An arginine projecting from a loop of 5-formyltetrahydrofolate cyclo-ligase, from Thermoactinomycetaceae, marked the site addressed by an 86-residue minibinder. The rest of the site comprised further loops and a helix bearing both aliphatic and charged side chains.

Target sequence: MGMGTEKDVLRVRLLEKRRGLDSVEAEKQSAGVCGVLGTEPRYREAGTVLFYMPHRGEVDVRPLMERSWREGKRVVLPRSVPRTRSLELYTIRSLDDLIRGAYGITEPRPSEARWIDPAEVEWAVVPGVGFDTNGYRLGYGAGYYDRFFAGPGTHVIRVGAAYTFQLVPTVHPEPHDQPMHAVATPGGILRPDRGEK

Starting binder sequence: GPEEMLSDLAPEFVLEAQVEMLEKARREGPEKLSGKSNEELKSAAASAIKRLFEEQDGREITEEQVKAVLPERLDKAVEALRALLQ

Predicted starting complex, target first:
């Protein structure tokens, strides 16, 4: 069936809604999501946590990054490697460790001293265009996170960060898509039952 | 170069261009967009992608380069836009 076209239509629809989200409302919802994420036992227990830098209206998780530094956690960000569609991971100690990457995306400075083995990451908050009630993620279509969680990050407890409108009944998942363990919205946390199919 | 970069990051730029075109169509009347030919829609999408890429990256790229780099993605983008306008 034409699931690729359905995913594409859904991506455009959800991105249109994201662009229309008022900045004050986006800030309120982001604070709510950070609050929900911050109460997660696996986040609270983790010493090494993977975040993302918000881009183009994504949920702003920077308040939780700041809390993570205050608690002495290692905060990790990905650097995209487009040629292999993979993620390289680096610790950062503050937002001052970031540079504008070659693709116009804010990324951590590459550094062998700050590189981190994905095996050390315990918990991740994950961006998306949308998430469904079974925990599947709809990304931009490049597959970076799916590849990471199917490979070097398979052990990582992963939680999607979503505005209320980004949680939908289905994102039309495909057999190899990697679901989230949970999805956080301002209204709380969704923990999908991993029923078969 | 910019062509390789556009090819590597095309999904985001294509999606943003589609959203812009859809927003414009909703403001001005969707029939003004849905009544265009596939080639007209591809050109409009390529023009939007050019502008978005240049705004984010800072390097220049031509509409012709966008069409040459992303022919299949532009075809799919037009197909999805028509579905959204129905």
């Amino acid at each position: 069936m034409g699931m690729g076209t359905e995913k594409d239509v859904l991506r455009v629809r959800l991105l249109e809604k994201r662009r229309g989200l008022d900045s004050v409302e986006a800030e309120k919802q982001s604070a709510g999501v950070c609050g929900v994420l911050g109460t997660e036992p696996r986040y609270r227990e983790a010493g090494t946590v993977l975040f993302y830098m918000p881009h183009r209206g994504e949920v702003d998780v920077r308040p939780l990054m700041e809390r993570s530094w205050r608690e002495g956690k290692r905060v990790v960000l990905p650097r995209s490697v487009p040629r292999t569609r993979s993620l390289e991971l680096y610790t950062i100690r503050s937002l001052d460790d970031l540079i504008r990457g070659a693709y116009g995306i804010t990324e951590p400075r590459p550094s062998e001293a700050r590189w981190i083995d994905p095996a050390e990451v315990e918990w991740a908050v994950v961006p998306g265009v949308g998430f469904d009630t079974n925990g599947y993620r709809l990304g931009y279509g490049a597959g970076y996170y799916d590849r990471f969680f199917a490979g070097p990050g398979t052990h990582v407890i992963r939680v999607g960060a979503a505005y209320t409108f980004q949680l939908v009944p289905t994102v039309h998942p495909e057999p190899h898509d990697q679901p989230m363990h949970a999805v956080a919205t301002p209204g709380g946390i969704l923990r999908p039952d991993r029923g078969e199919k | 170069g910019p062509e390789e970069m556009l090819s590597d990051l095309a999904p985001e730029f294509v999606l943003e261009a589609q959203v812009e075109m859809l927003e414009k169509a909703r403001r001005e009347g969707p029939e003004k967009l849905s009544g265009k030919s596939n080639e007209e829609l591809k050109s409009a999408a390529a023009s939007a992608i050019k502008r978005l890429f240049e705004e984010q990256d800072g390097r220049e790229i031509t509409e012709e380069q966008v069409k040459a780099v992303l022919p299949e993605r532009l075809d799919k983008a037009v197909e999805a836009l028509r579905a959204l306008l129905q």

In the starting design, binder helix 1 lay against the target helix and reached the loop arginine, Arg56, while helices 3 and 5 made smaller contributions. All structures and binding effects described here, however plausible, were computed and not measured. Each mutant was compared with its parent, the best design up to that point.

## Mutant 1: A83F

With A83F included, the binder was predicted to track the parent closely. Ala83 in helix 5 only grazed target Val9, whereas phenylalanine rested against target Met1 and Val9. The added contact apparently counted for little, and alanine was retained.

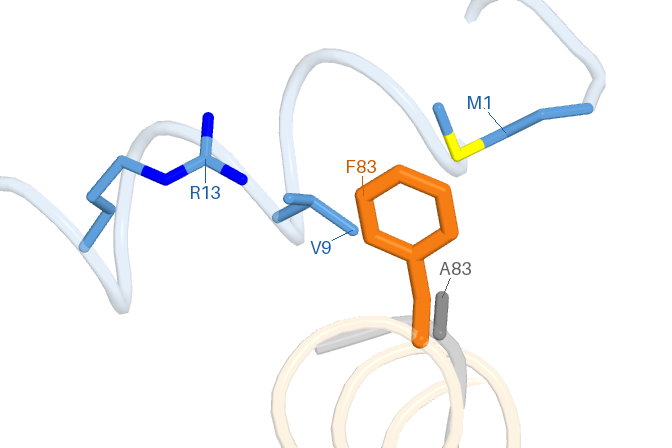
A83F, with the old side chain in gray, the new one in orange, and target Met1, Val9 and Arg13 in blue. Here and below, any dashes link polar atoms that lie close in one sampled model; some don't hold up in repeat predictions, and the text doesn't count them.

## Mutant 2: F13L

For F13L, predicted binding improved relative to the parent. Neither phenylalanine nor leucine at this helix 1 position made a persistent contact with the target, so the contacts did not explain the gain. The substitution was carried forward.

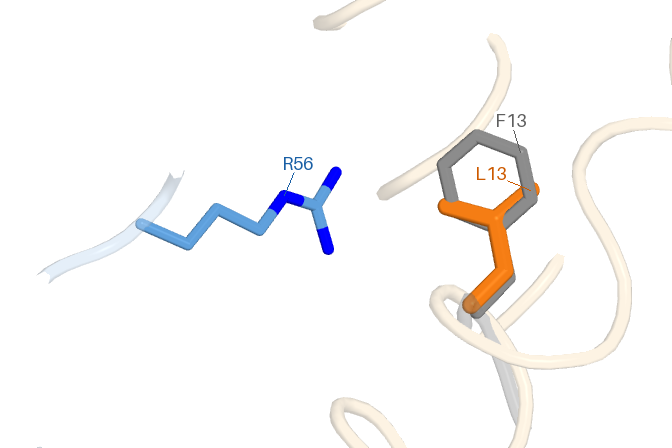
F13L, shown with target Arg56.

## Mutant 3: D57T

D57T improved modelled binding over the parent by a large margin. Asp57 in helix 3 had scarcely reached target Ala102, whereas threonine packed against target Tyr103. Elsewhere, binder Asp8 gained contact with target Arg83, and binder Glu79 lost a hydrogen bond to target Thr5. An uncharged side chain probably suited the aromatic ring better than a carboxylate, which is costly to remove from water. D57T joined F13L in the parent.

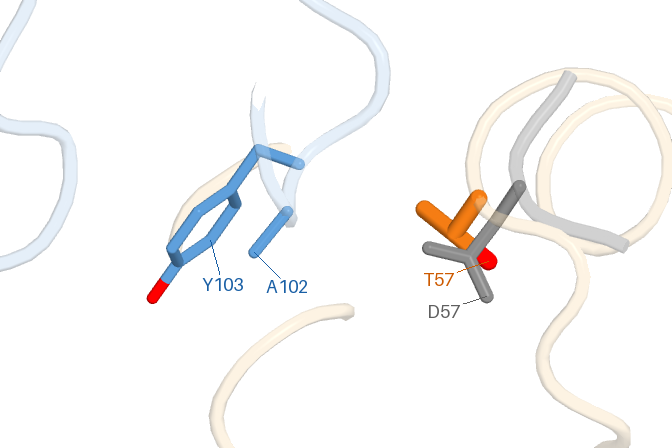
D57T, shown with target Ala102 and Tyr103.

## Mutant 4: L84E

L84E moved predicted binding downward. Leu84 in helix 5 had lain against target Val9, Val12 and Arg13. Glutamate formed a salt bridge with that arginine but left both valines. Although binder Glu55 gained a backbone hydrogen bond to target Arg100, the polar gains seemingly could not replace the hydrophobic packing, and leucine was kept.

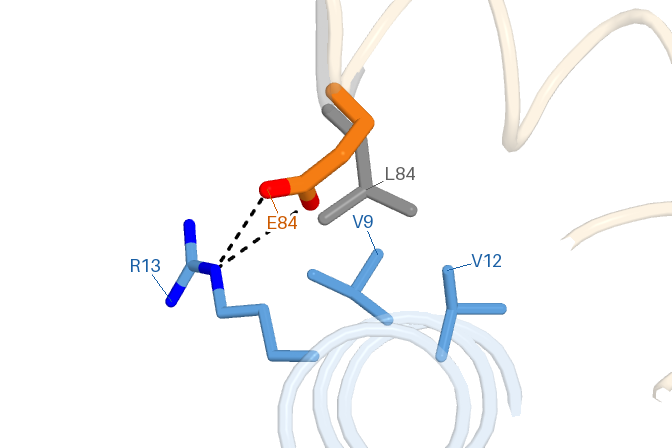
L84E, shown with target Val9, Val12 and Arg13.

## Mutant 5: V19Y

As long as it carried V19Y, the binder was expected to fall far short of the parent. Val19 in helix 1 sat among target Val12, Leu15, Glu16 and Arg19. Tyrosine lost the Val12 contact, and the salt bridge from binder Glu23 to target Arg19 also disappeared. The ring was probably too large for the space between the helices, and valine stayed.

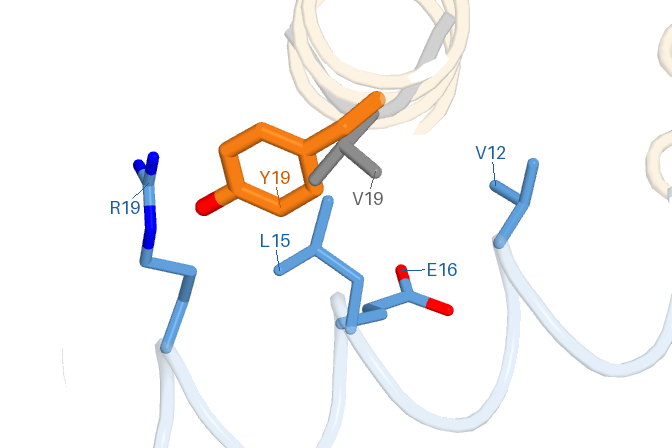
V19Y, shown with target Val12, Leu15, Glu16 and Arg19.

## Mutant 6: Q18R

For Q18R, the prediction was weaker binding than the parent's. Arginine at this helix 1 position exchanged glutamine's packing against target Val12 for a salt bridge with target Asp8, while binder Leu84 lost contact with target Arg13. As with L84E, an ion pair appeared a poor trade for covering the valine, and the substitution was dropped.

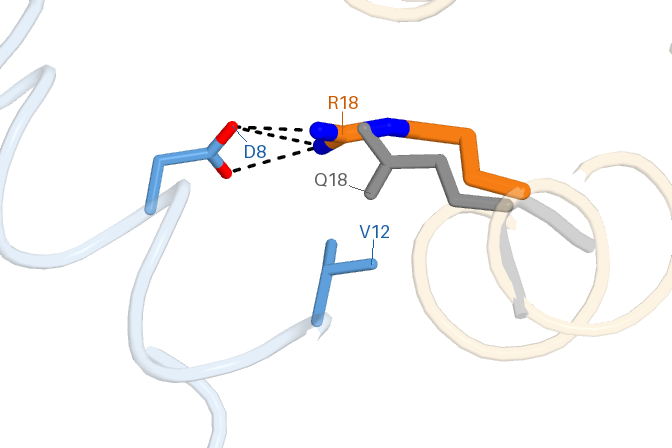
Q18R, shown with target Asp8 and Val12.

## Mutant 7: P11Y

With P11Y, computed binding held steady. Pro11 in helix 1 touched target Arg85, Gly141 and Ala142, and tyrosine added contact with target Tyr140 and a hydrogen bond to Arg85. However, binder Asp8 lost its contact with target Arg83 and its backbone hydrogen bond to Arg85. These changes may have cancelled, and proline remained.

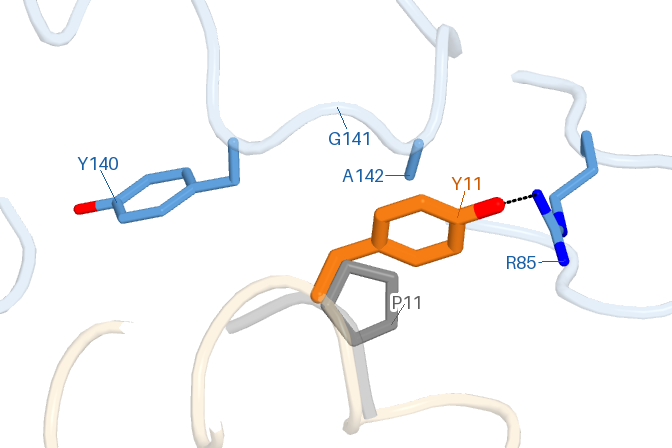
P11Y, shown with target Arg85, Tyr140, Gly141 and Ala142.

## Mutant 8: Q56E

Q56E lowered predicted affinity. Gln56 in helix 3 hydrogen-bonded to target Arg56 and the backbone of target Tyr103, and lay against target Gly104. Glutamate made a salt bridge with Arg56 and kept a backbone hydrogen bond to target Arg100, but lost the Tyr103 and Gly104 contacts. Binder packing against target Arg13, Arg83 and Arg85 also lapsed. The amide's ability to donate a hydrogen bond, which a carboxylate lacks, probably mattered, and glutamine was retained.

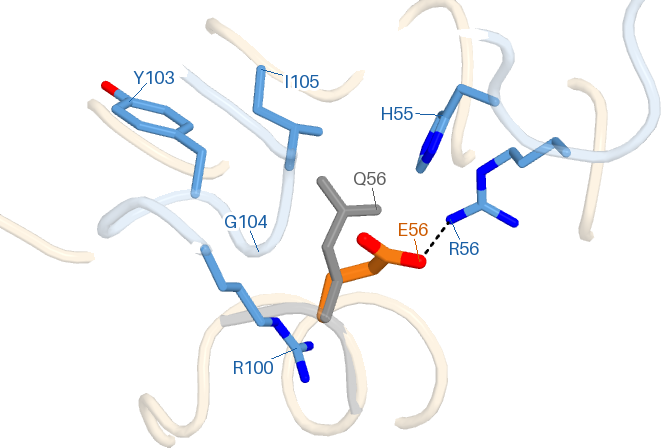
Q56E, shown with target His55, Arg56, Arg100, Tyr103, Gly104 and Ile105.

## Mutant 9: L22N

A binder containing L22N was expected to perform much like the parent. Leu22 in helix 1 leaned on target Glu16, to which asparagine hydrogen-bonded instead. Binder Glu12 gained interactions with target His55 and Arg56, while binder Glu16 lost its salt bridge to Arg56. Binder Arg26 and Leu84 also lost packing against target Glu16 and Val9, respectively. The exchange appeared balanced and was not adopted.

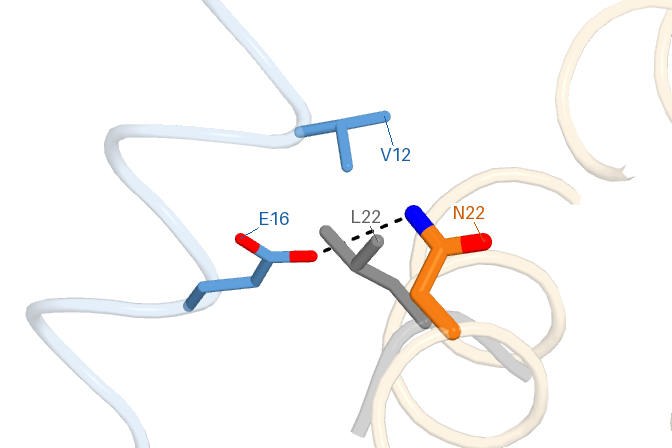
L22N, shown with target Val12 and Glu16.

## Mutant 10: T57M

For T57M, modelled binding was essentially unchanged. Methionine packed against target Tyr103 as threonine had, suggesting that the advantage over aspartate came from uncharged contact with the ring and did not require a hydroxyl. Threonine stayed in the parent.

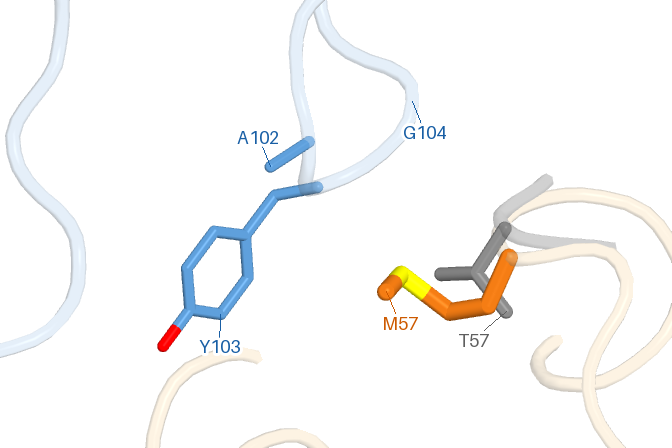
T57M, shown with target Ala102, Tyr103 and Gly104.

## Mutant 11: P11W

With P11W, predicted binding stayed level with the parent. Like tyrosine, tryptophan kept proline's contacts and reached target Tyr140, while binder Asp8 again lost its interactions with target Arg83 and Arg85. Large rings thus seemed to fit here without net benefit, and proline was kept.

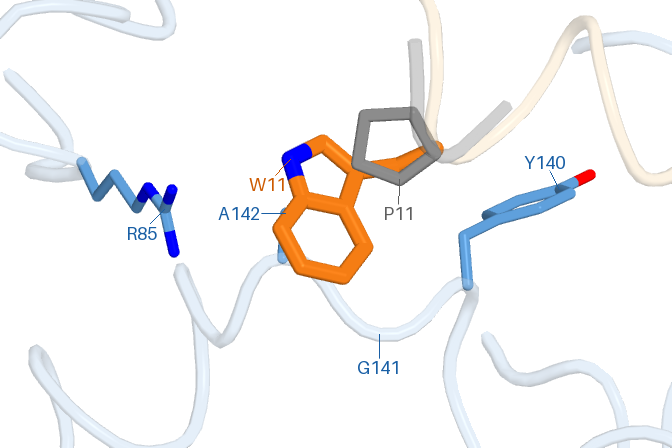
P11W, shown with target Arg85, Tyr140, Gly141 and Ala142.

## Mutant 12: D8E

D8E shifted computed binding in neither direction. The longer acid in helix 1 preserved packing against target Pro82, Arg83 and Tyr103, the hydrogen bond to Tyr103 and the backbone hydrogen bond to target Arg85. The salt bridge to Arg83 was lost, apparently at little cost. The parent retained aspartate.

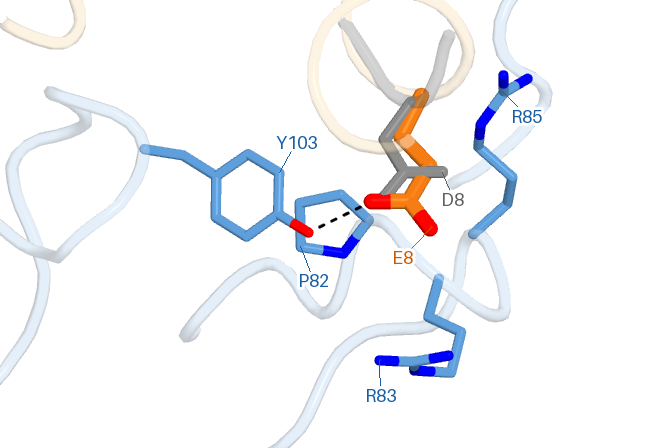
D8E, shown with target Pro82, Arg83, Arg85 and Tyr103.

## Mutant 13: A80V

With A80V included, the binder was predicted to outbind the parent. Ala80 in helix 5 only brushed target Asp8 and Val9, whereas valine settled against both. Binder Lys76 also gained contact with target Thr5, although binder Asp8 lost packing against target Arg83. The branched side chain plausibly filled a gap beside the target helix, and it was carried forward.

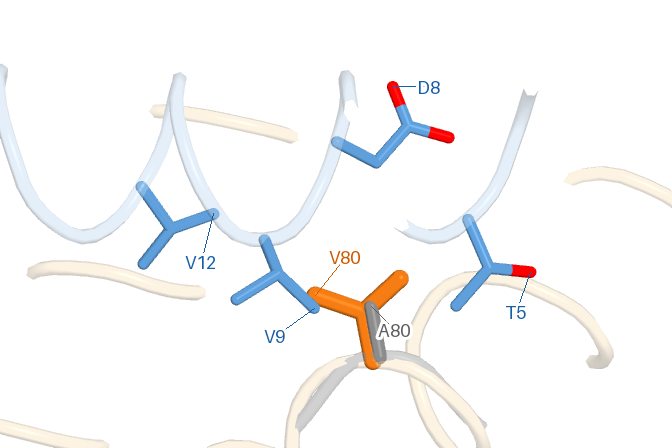
A80V, shown with target Thr5, Asp8, Val9 and Val12.

## Mutant 14: S7E

For S7E, the prediction was binding comparable to that of the new parent. Serine and glutamate at this helix 1 position each made only glancing contact with target Arg85, and the added charge formed no salt bridge. Serine remained.

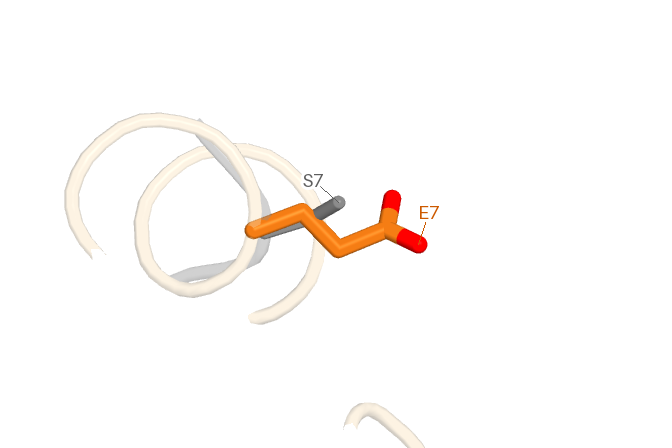
S7E, with no target residue close enough to be drawn.

## Mutant 15: E16A

With E16A, modelled binding held steady. Binder Glu16 in helix 1 had packed against target Arg56 and formed a salt bridge with it, whereas alanine hardly reached it. That ion pair therefore seemed dispensable, although the substitution was not adopted.

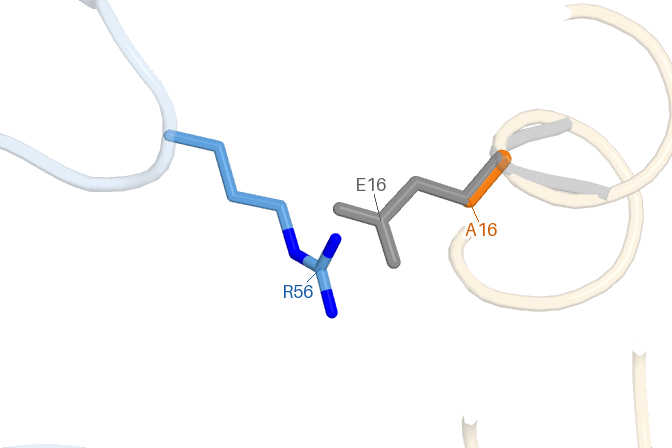
E16A, shown with target Arg56.

## Mutant 16: E12V

E12V produced no clear movement in predicted binding. Glu12 in helix 1 lay against target Tyr140. Valine kept this contact and added target Arg56, while binder Asp8 lost its backbone hydrogen bond to target Arg85. A negative charge appeared unnecessary at position 12, but the parent was left unchanged.

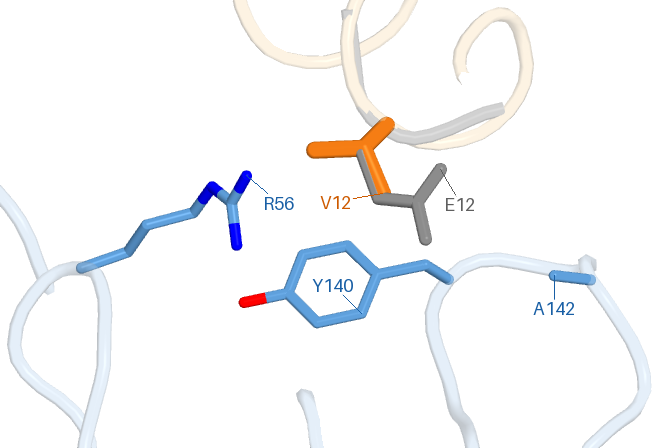
E12V, shown with target Arg56, Tyr140 and Ala142.

## Mutant 17: L9I

Carrying L9I, the binder was expected to follow the parent closely. Both isomers at this helix 1 position rested against target Tyr103, which seemed indifferent to where the side chain branched. Leucine was retained.

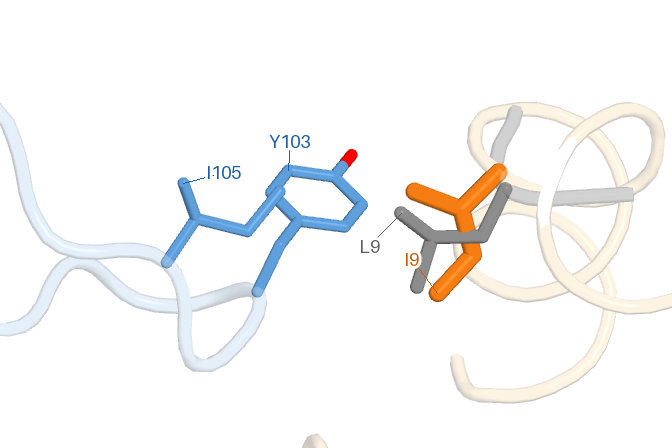
L9I, shown with target Tyr103 and Ile105.

## The final design and the preferences of the site

The best design of the series was F13L/D57T/A80V, which had a confidently modelled interface and was predicted to bind far better than the start.

Final binder sequence: GPEEMLSDLAPELVLEAQVEMLEKARREGPEKLSGKSNEELKSAAASAIKRLFEEQTGREITEEQVKAVLPERLDKAVEVLRALLQ

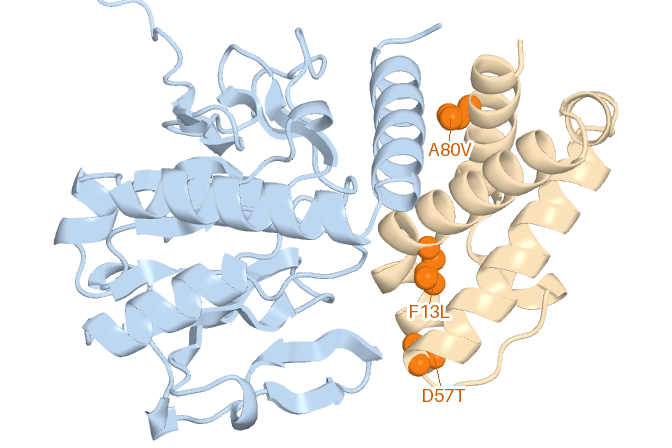
The final complex, with the target in pale blue, the binder in pale orange and the F13L/D57T/A80V side chains as orange spheres.

Along the target helix, the predictions favored close, largely aliphatic packing around target Val9 and Val12, supplied by binder Val19, Val80 and Leu84 together with Gln18. They strongly disfavored a bulky tyrosine at binder position 19, and also penalized charged residues at 18 and 84 that traded packing for salt bridges. Binder Leu15, Glu23 and Arg26 contacted this helix too, but were never varied.

At the target loop containing Tyr103, the predictions favored an amide over an acid at binder position 56, and an uncharged packing residue, threonine or methionine, over aspartate at 57. Binder Met5, Asp8 and Leu9 completed the contacts around that tyrosine. Leucine was also preferred to phenylalanine at binder position 13, for reasons the contacts did not reveal. Aromatic rings at binder positions 11 and 83 offered no predicted advantage, and the acids at 12 and 16 were individually replaceable. Overall, the predictions favored well-fitted packing and a hydrogen bond to the target backbone over added bulk or additional salt bridges.